# Designing a nanobody against cyanobacterial helicase DnaB

This site on helicase DnaB from Cyanobacteriota mixes greasy side chains with charges of both signs, spread over helices and loops. A binder has to cover nonpolar surface without stranding the polar groups beside it.

Target, possibly a single domain of the protein: MQKRFGVHGPQPRLAQLLTEGLDQLEPLRSHTLTRLEELRPVILSESLRRRVNPMLVAAVLFDEMQHAKPGESHPIAAHSGLFSTLGPAQLGLGEMVHQGLLPADATPEQLEAARDALLDPEQNVTLLVGKFERLQKELELTTPLPPIASRSPHEAKALATLAYLHNGKLDYPARVLRYMQDPELHALLYGNRRKQLPPLI

Starting nanobody: EVQLVESGGGLVQPGGSLRLSCAASGGSTILLKIGWFRQAPGKEREFVAAIDWIKRTTAYADSVKGRFTISADNSKNTAYLQMNSLKPEDTAVYYCAKFKGSTPTDWGQGTLVTVSS

Predicted complex (target, then binder):
Amino acid sequence: MQKRFGVHGPQPRLAQLLTEGLDQLEPLRSHTLTRLEELRPVILSESLRRRVNPMLVAAVLFDEMQHAKPGESHPIAAHSGLFSTLGPAQLGLGEMVHQGLLPADATPEQLEAARDALLDPEQNVTLLVGKFERLQKELELTTPLPPIASRSPHEAKALATLAYLHNGKLDYPARVLRYMQDPELHALLYGNRRKQLPPLI
Amino acid sequence: EVQLVESGGGLVQPGGSLRLSCAASGGSTILLKIGWFRQAPGKEREFVAAIDWIKRTTAYADSVKGRFTISADNSKNTAYLQMNSLKPEDTAVYYCAKFKGSTPTDWGQGTLVTVSS
Repeated sequence: MQKRFGVHGPQPRLAQLLTEGLDQLEPLRSHTLTRLEELRPVILSESLRRRVNPMLVAAVLFDEMQHAKPGESHPIAAHSGLFSTLGPAQLGLGEMVHQGLLPADATPEQLEAARDALLDPEQNVTLLVGKFERLQKELELTTPLPPIASRSPHEAKALATLAYLHNGKLDYPARVLRYMQDPELHALLYGNRRKQLPPLI
Repeated sequence: EVQLVESGGGLVQPGGSLRLSCAASGGSTILLKIGWFRQAPGKEREFVAAIDWIKRTTAYADSVKGRFTISADNSKNTAYLQMNSLKPEDTAVYYCAKFKGSTPTDWGQGTLVTVSS
């Protein structure tokens, strides 16, 4: 059963069927899932700390990385000004201003440092979580936190609103909510809780 | 190139308070992660406190928790260390440092804090 309102956690058989029948671009999907698994620790730790839904964060990252333009993450192309958004979550300098990390009248040197922060995958994910925390507070939205599945259209609307405000495209919320119901994405975050190796220094 | 300048050190009696400042100037002045270290005579430099602006978190050495508070004001490109309930063992040269990841990369010249009767 697919929930049109973005139910989270272990999903019914219908959500599994939809995921298994969806686009199987295996090399790109596999590559994206590998990159997302590398980011799993920061996704979980920052989302928990800031009370943001980790499946929303993962789904947004998955979609942005699947649709990334060639060269967007290359430092030379990123500093050329060809792209208005940067890094795995496709964040702009305006978000750093909204979070109080960059002045509105930043110098060229401050802009370079800000672009470097956006290109760092872990800092980029941290900023994405910070964006959703900020928007949740500003709009007084309450979203479900795993393992609790969404039980209301209000919670699904809150998730869709956050997705819309990230990208601004009308089809984006539905796509993100579909990814949030993807059993493989869910299993990547929650299906195996084995001990992680210490981070490399 | 960033330059870090500490100030606010001095002589203070046990139980007293001081507020250290670390002003950043020069090229890149976004203080994303900055911290304080100290070095007592004849000892190695040790970590005191750090603040991470992106994560909005702070960290403290066990020896100063509850007595010292780190803060920062990005509009002034300045970090602060409020030191309360000072003890003689807090006597040291205090340095601020800018971090890249977990590694301090740019250091100030230091400011002396002496806690003595």

No assay stands behind this account: all structures and binding outcomes are computed. Residues are numbered sequentially along each chain, not by an antibody scheme. Each round makes one mutation in the reference, the best nanobody so far. The first reference is the starting design, which has no reliably modelled position on the target.

## Round 1: tryptophan in place of Gly27

Predicted affinity holds about level with this CDR1 mutation, and the reference stays. The new indole ring only grazes the target's Glu109, so its large surface seems to go mostly unused.

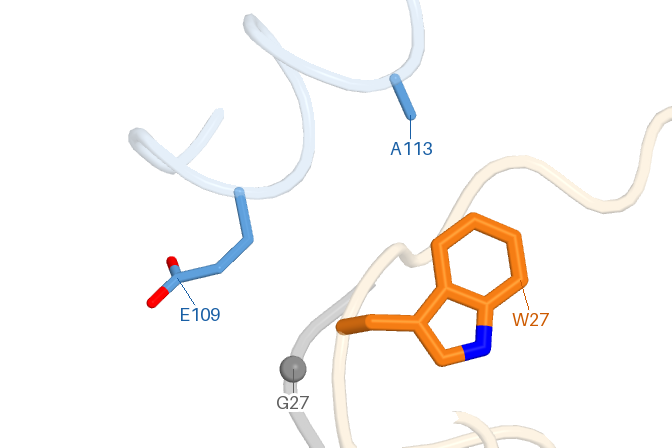
Tryptophan in place of Gly27 near Glu109 and Ala113, with the old residue gray, the new one orange and target residues blue. Here and below, any dashes link polar atoms that lie close in one sampled model; the description keeps to bonds found in a majority of the models.

## Round 2: tryptophan in place of Lys55

This CDR2 mutation lowers predicted affinity and is dropped. An aromatic ring replaces a flexible positive side chain, but neither version docks convincingly, so contacts cannot explain the fall.

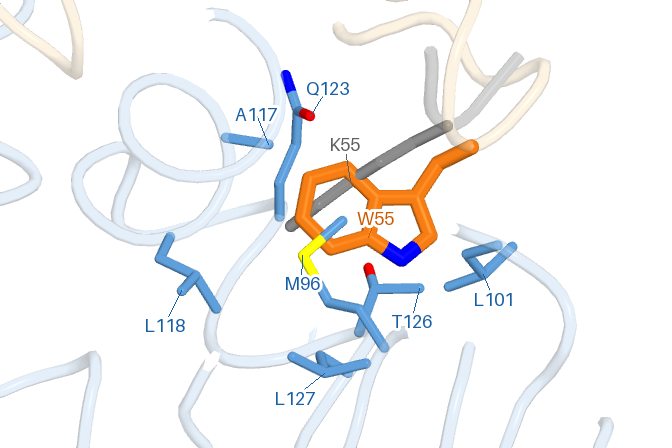
Tryptophan in place of Lys55, the old binder laid onto the new pose, with target residues including Leu101, Thr126 and Leu127.

## Round 3: threonine in place of Arg56

Predicted affinity falls, so arginine remains in CDR2. Threonine gives up both charge and reach, though the binder's placement is too uncertain to say which matters.

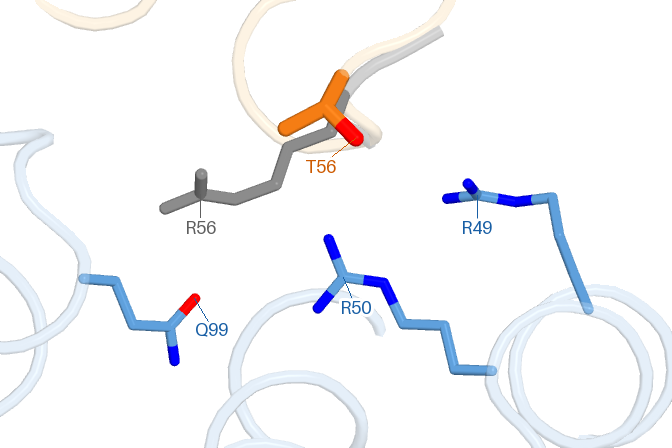
Threonine in place of Arg56, with the target's Arg49, Arg50 and Gln99.

## Round 4: glutamine in place of Ile54

A polar amide at this hydrophobic CDR2 position brings predicted affinity down. Isoleucine stays, with no dependable pose before or after to show why.

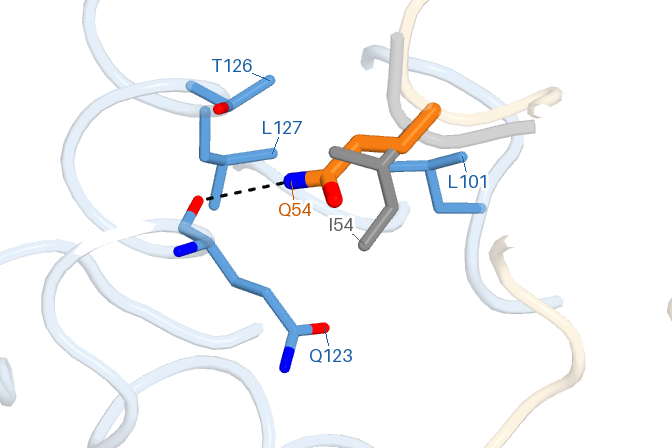
Glutamine in place of Ile54, with the target's Leu101, Gln123, Thr126 and Leu127.

## Round 5: serine in place of Arg56

Serine lowers predicted affinity and is discarded. The docking remains unresolved, but two small hydroxyl residues have now fared worse here, which suggests that arginine's length or charge is useful.

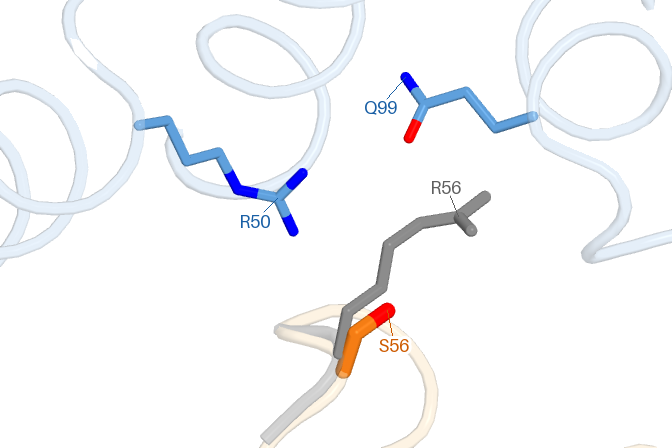
Serine in place of Arg56, with the target's Arg50 and Gln99.

## Round 6: phenylalanine in place of Ile54

Predicted affinity falls and the reference is unchanged. There are no trustworthy contacts to read, but phenylalanine is also nonpolar, so greasiness alone seems insufficient here.

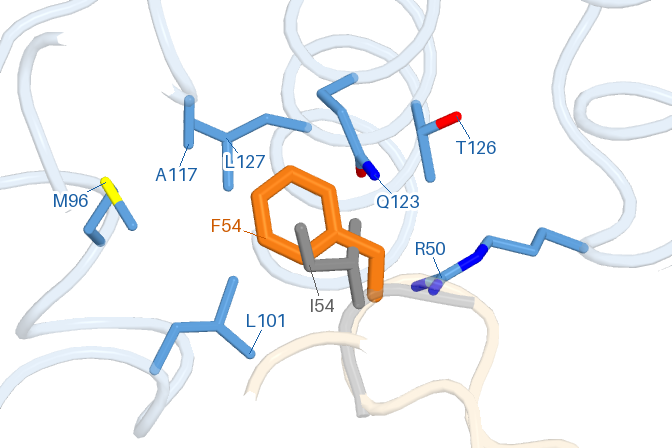
Phenylalanine in place of Ile54, with target residues including Met96, Leu101 and Leu127.

## Round 7: glycine in place of Lys55

Removing the side chain reduces predicted affinity, and lysine is retained. Glycine sheds a charge and loosens the backbone; without a settled pose, either could be responsible.

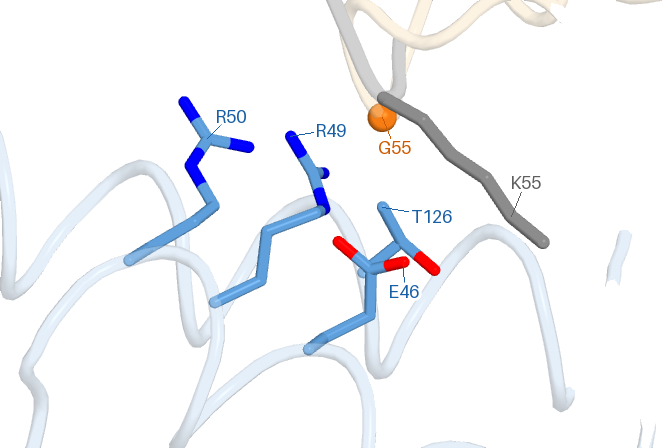
Glycine in place of Lys55, with the target's Glu46, Arg49, Arg50 and Thr126.

## Round 8: lysine in place of Ser28

Predicted affinity rises, and this CDR1 mutant becomes the reference. The nanobody now takes a credible position on the target, with Lys28 just brushing the target's Glu109. Attraction between opposite charges may help, but so faint a contact does not fully explain the gain.

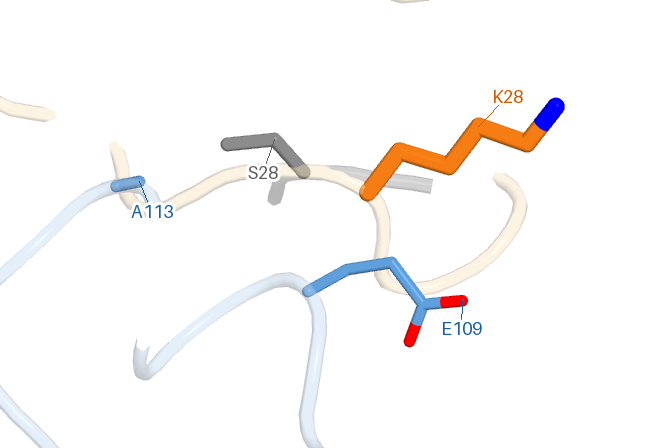
Lysine in place of Ser28, with the target's Glu109 and Ala113.

## Round 9: tryptophan in place of Ile54

Predicted affinity falls sharply, and the mutation is rejected. In the reference, Ile54 rests against the target's Gln123, Thr126 and Leu127, while its backbone hydrogen-bonds to Arg50. With tryptophan, the complex no longer has a reliable pose. The indole is probably too bulky for a spot that suits a compact, branched side chain.

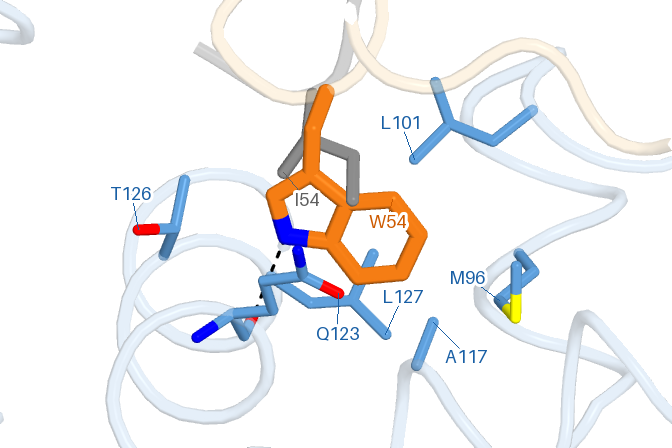
Tryptophan in place of Ile54, with target residues including Gln123, Thr126 and Leu127.

## Round 10: serine in place of Trp53

This CDR2 mutation gives a large rise in predicted affinity and joins Lys28 in the reference. Tryptophan lay against Leu101 in a target loop, whereas serine hardly reaches it. Less contact does not itself explain a gain; the ring may have kept neighbouring binder residues from seating well.

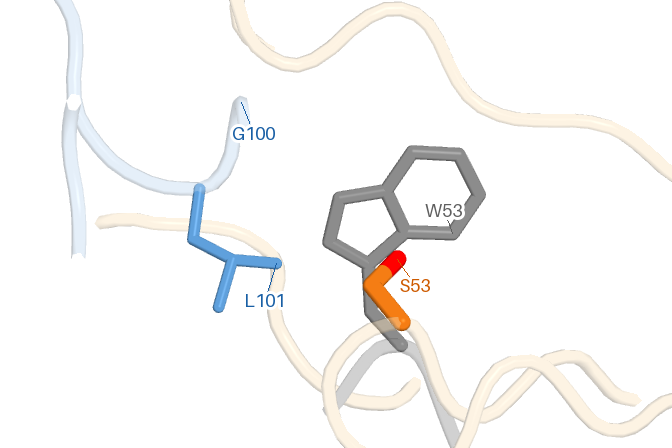
Serine in place of Trp53, with the target's Gly100 and Leu101.

## Round 11: leucine in place of Ile30

Predicted affinity rises, and the reference takes on this CDR1 mutation too. Isoleucine sat against the target's helical Gln110, Ala113 and Ala114. Leucine keeps those partners and adds Leu102 and Pro103 in the adjoining loop. Branching one carbon farther from the backbone apparently lets it span this largely nonpolar patch.

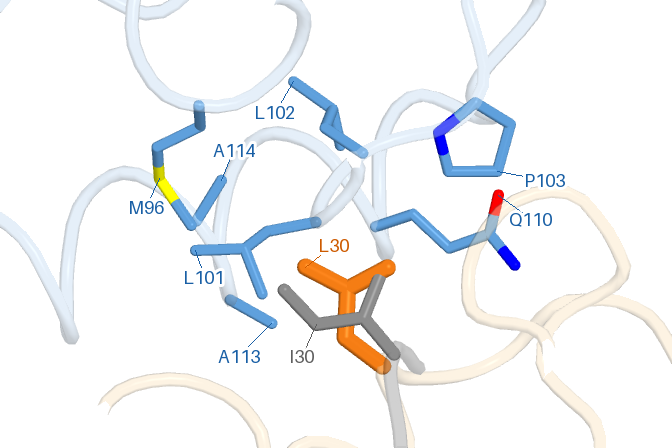
Leucine in place of Ile30, with target residues including Leu102, Pro103, Gln110, Ala113 and Ala114.

## Round 12: glutamate in place of Arg56

Reversing the charge lowers predicted affinity, so arginine stays. Arg56 lies close to the target's like-charged Arg50, but forms a salt bridge with Glu133 and a hydrogen bond to the Gln99 backbone. Glutamate pairs with Arg50 instead, loses the hydrogen bond and faces repulsion from Glu133.

Elsewhere, the binder's Lys28 gains packing on Glu112 and Ala113 and a salt bridge to Asp116, while its Gly27 loses a backbone hydrogen bond to Thr107 and its framework Asn74 leaves Leu101. Taken with the serine and threonine results, this suggests that arginine's partners are worth the nearby repulsion.

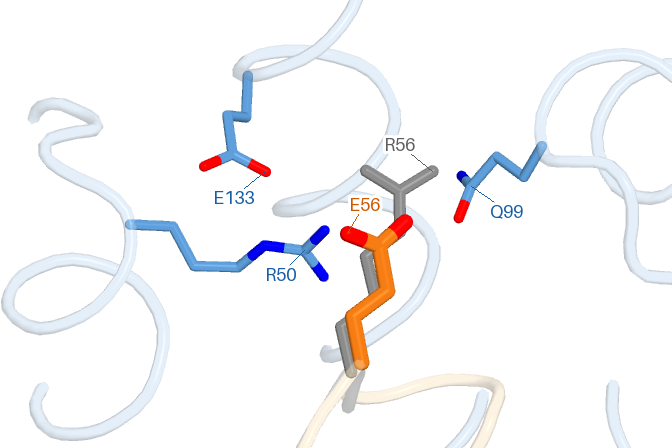
Glutamate in place of Arg56, with the target's Arg50, Gln99 and Glu133.

## Round 13: proline in place of Lys28

Predicted affinity falls, and lysine is kept. Proline trades a glancing contact with the target's Glu109 for packing against Glu112 and Ala113. However, the binder's Gly27, Arg56 and Asn74 lose their respective links to Thr107, Glu133 and Leu101. The rigid, uncharged ring may shift how the whole nanobody sits.

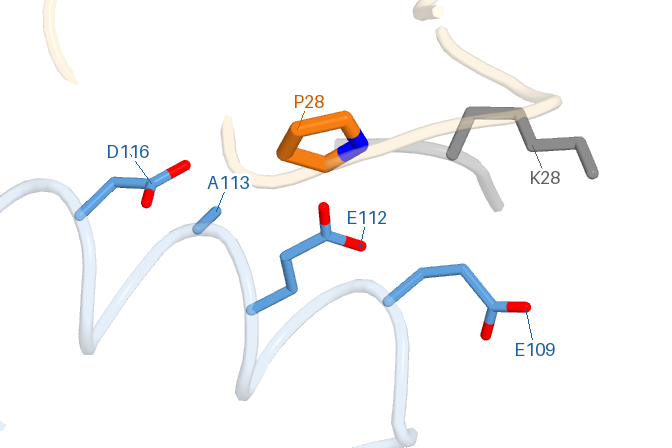
Proline in place of Lys28, the old binder laid onto the new pose, with the target's Glu109, Glu112, Ala113 and Asp116.

## Round 14: phenylalanine in place of Leu32

The larger CDR1 side chain lowers predicted affinity and is not adopted. Leucine contacts the target's Leu101, and phenylalanine extends this to Met96 and Ala117. The binder's Lys28 also reaches Ala113 and Asp116, and its Lys33 meets Ile201. Against that, its Leu30 leaves Leu102, and both the Gly27 hydrogen bond and the Arg56 salt bridge disappear. The ring seems to win local packing at the expense of the wider fit.

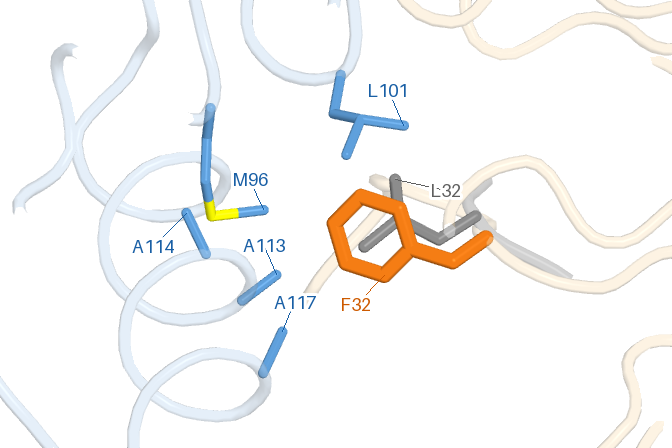
Phenylalanine in place of Leu32, with target residues including Met96, Leu101 and Ala117.

## Round 15: leucine in place of Ile54

Predicted affinity falls with this isomer, and isoleucine remains. Leucine preserves the local contacts and adds the target's Leu101. The binder's Lys28 gains Ala113 and Asp116, and its Asn74 hydrogen-bonds to the Gly100 backbone. Yet Gly27 again lets go of the target's Thr107, and Arg56 of Glu133. Since glutamine and both aromatics also fare worse, isoleucine's particular shape probably matters.

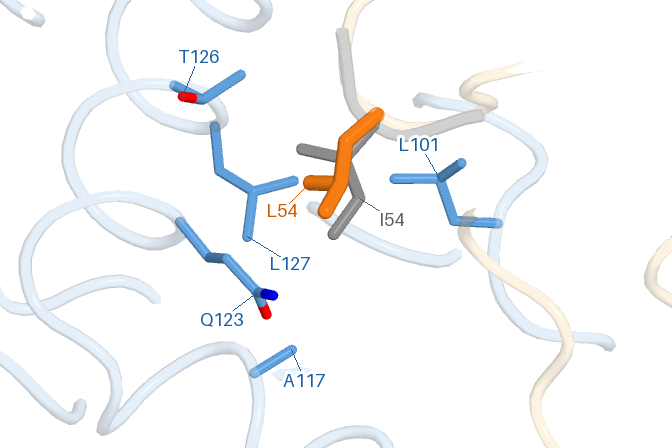
Leucine in place of Ile54, with target residues including Leu101, Gln123, Thr126 and Leu127.

## The resulting nanobody

The best design is the round 11 reference, which carries Lys28, Leu30 and Ser53. Its predicted affinity is far above that of the start, and its interface is modelled with confidence.

Final sequence: EVQLVESGGGLVQPGGSLRLSCAASGGKTLLLKIGWFRQAPGKEREFVAAIDSIKRTTAYADSVKGRFTISADNSKNTAYLQMNSLKPEDTAVYYCAKFKGSTPTDWGQGTLVTVSS

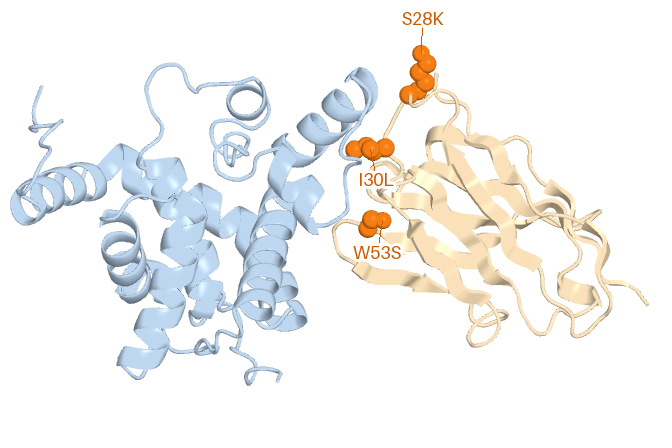
The whole final complex, with the target pale blue, the binder pale orange and side chains that differ from the start as orange spheres.

## What the target wants

In CDR1, the predictions favor leucine at 30, spanning the target's loop and helix, and leucine at 32, which shares the target's Leu101 with framework Asn74. Lysine is preferred at 28 despite its light contact. The backbones of Gly27 and Thr29 hydrogen-bond to the target's Thr107 and Gln110.

In CDR2, they favor a small serine at 53, isoleucine at 54 against the target's Gln123, Thr126 and Leu127, and long positive side chains at 55 and 56. Lys55 lies along the target's Glu46 and Thr126, with a backbone hydrogen bond to Arg49, while Arg56 engages Gln99 and Glu133.

They argue against aromatic rings at binder positions 32 and 53 to 55, proline at 28, glycine at 55, and short or acidic residues at 56. New contacts bring no predicted benefit in any variant that loses both the hydrogen bond to the target's Thr107 and the salt bridge to its Glu133.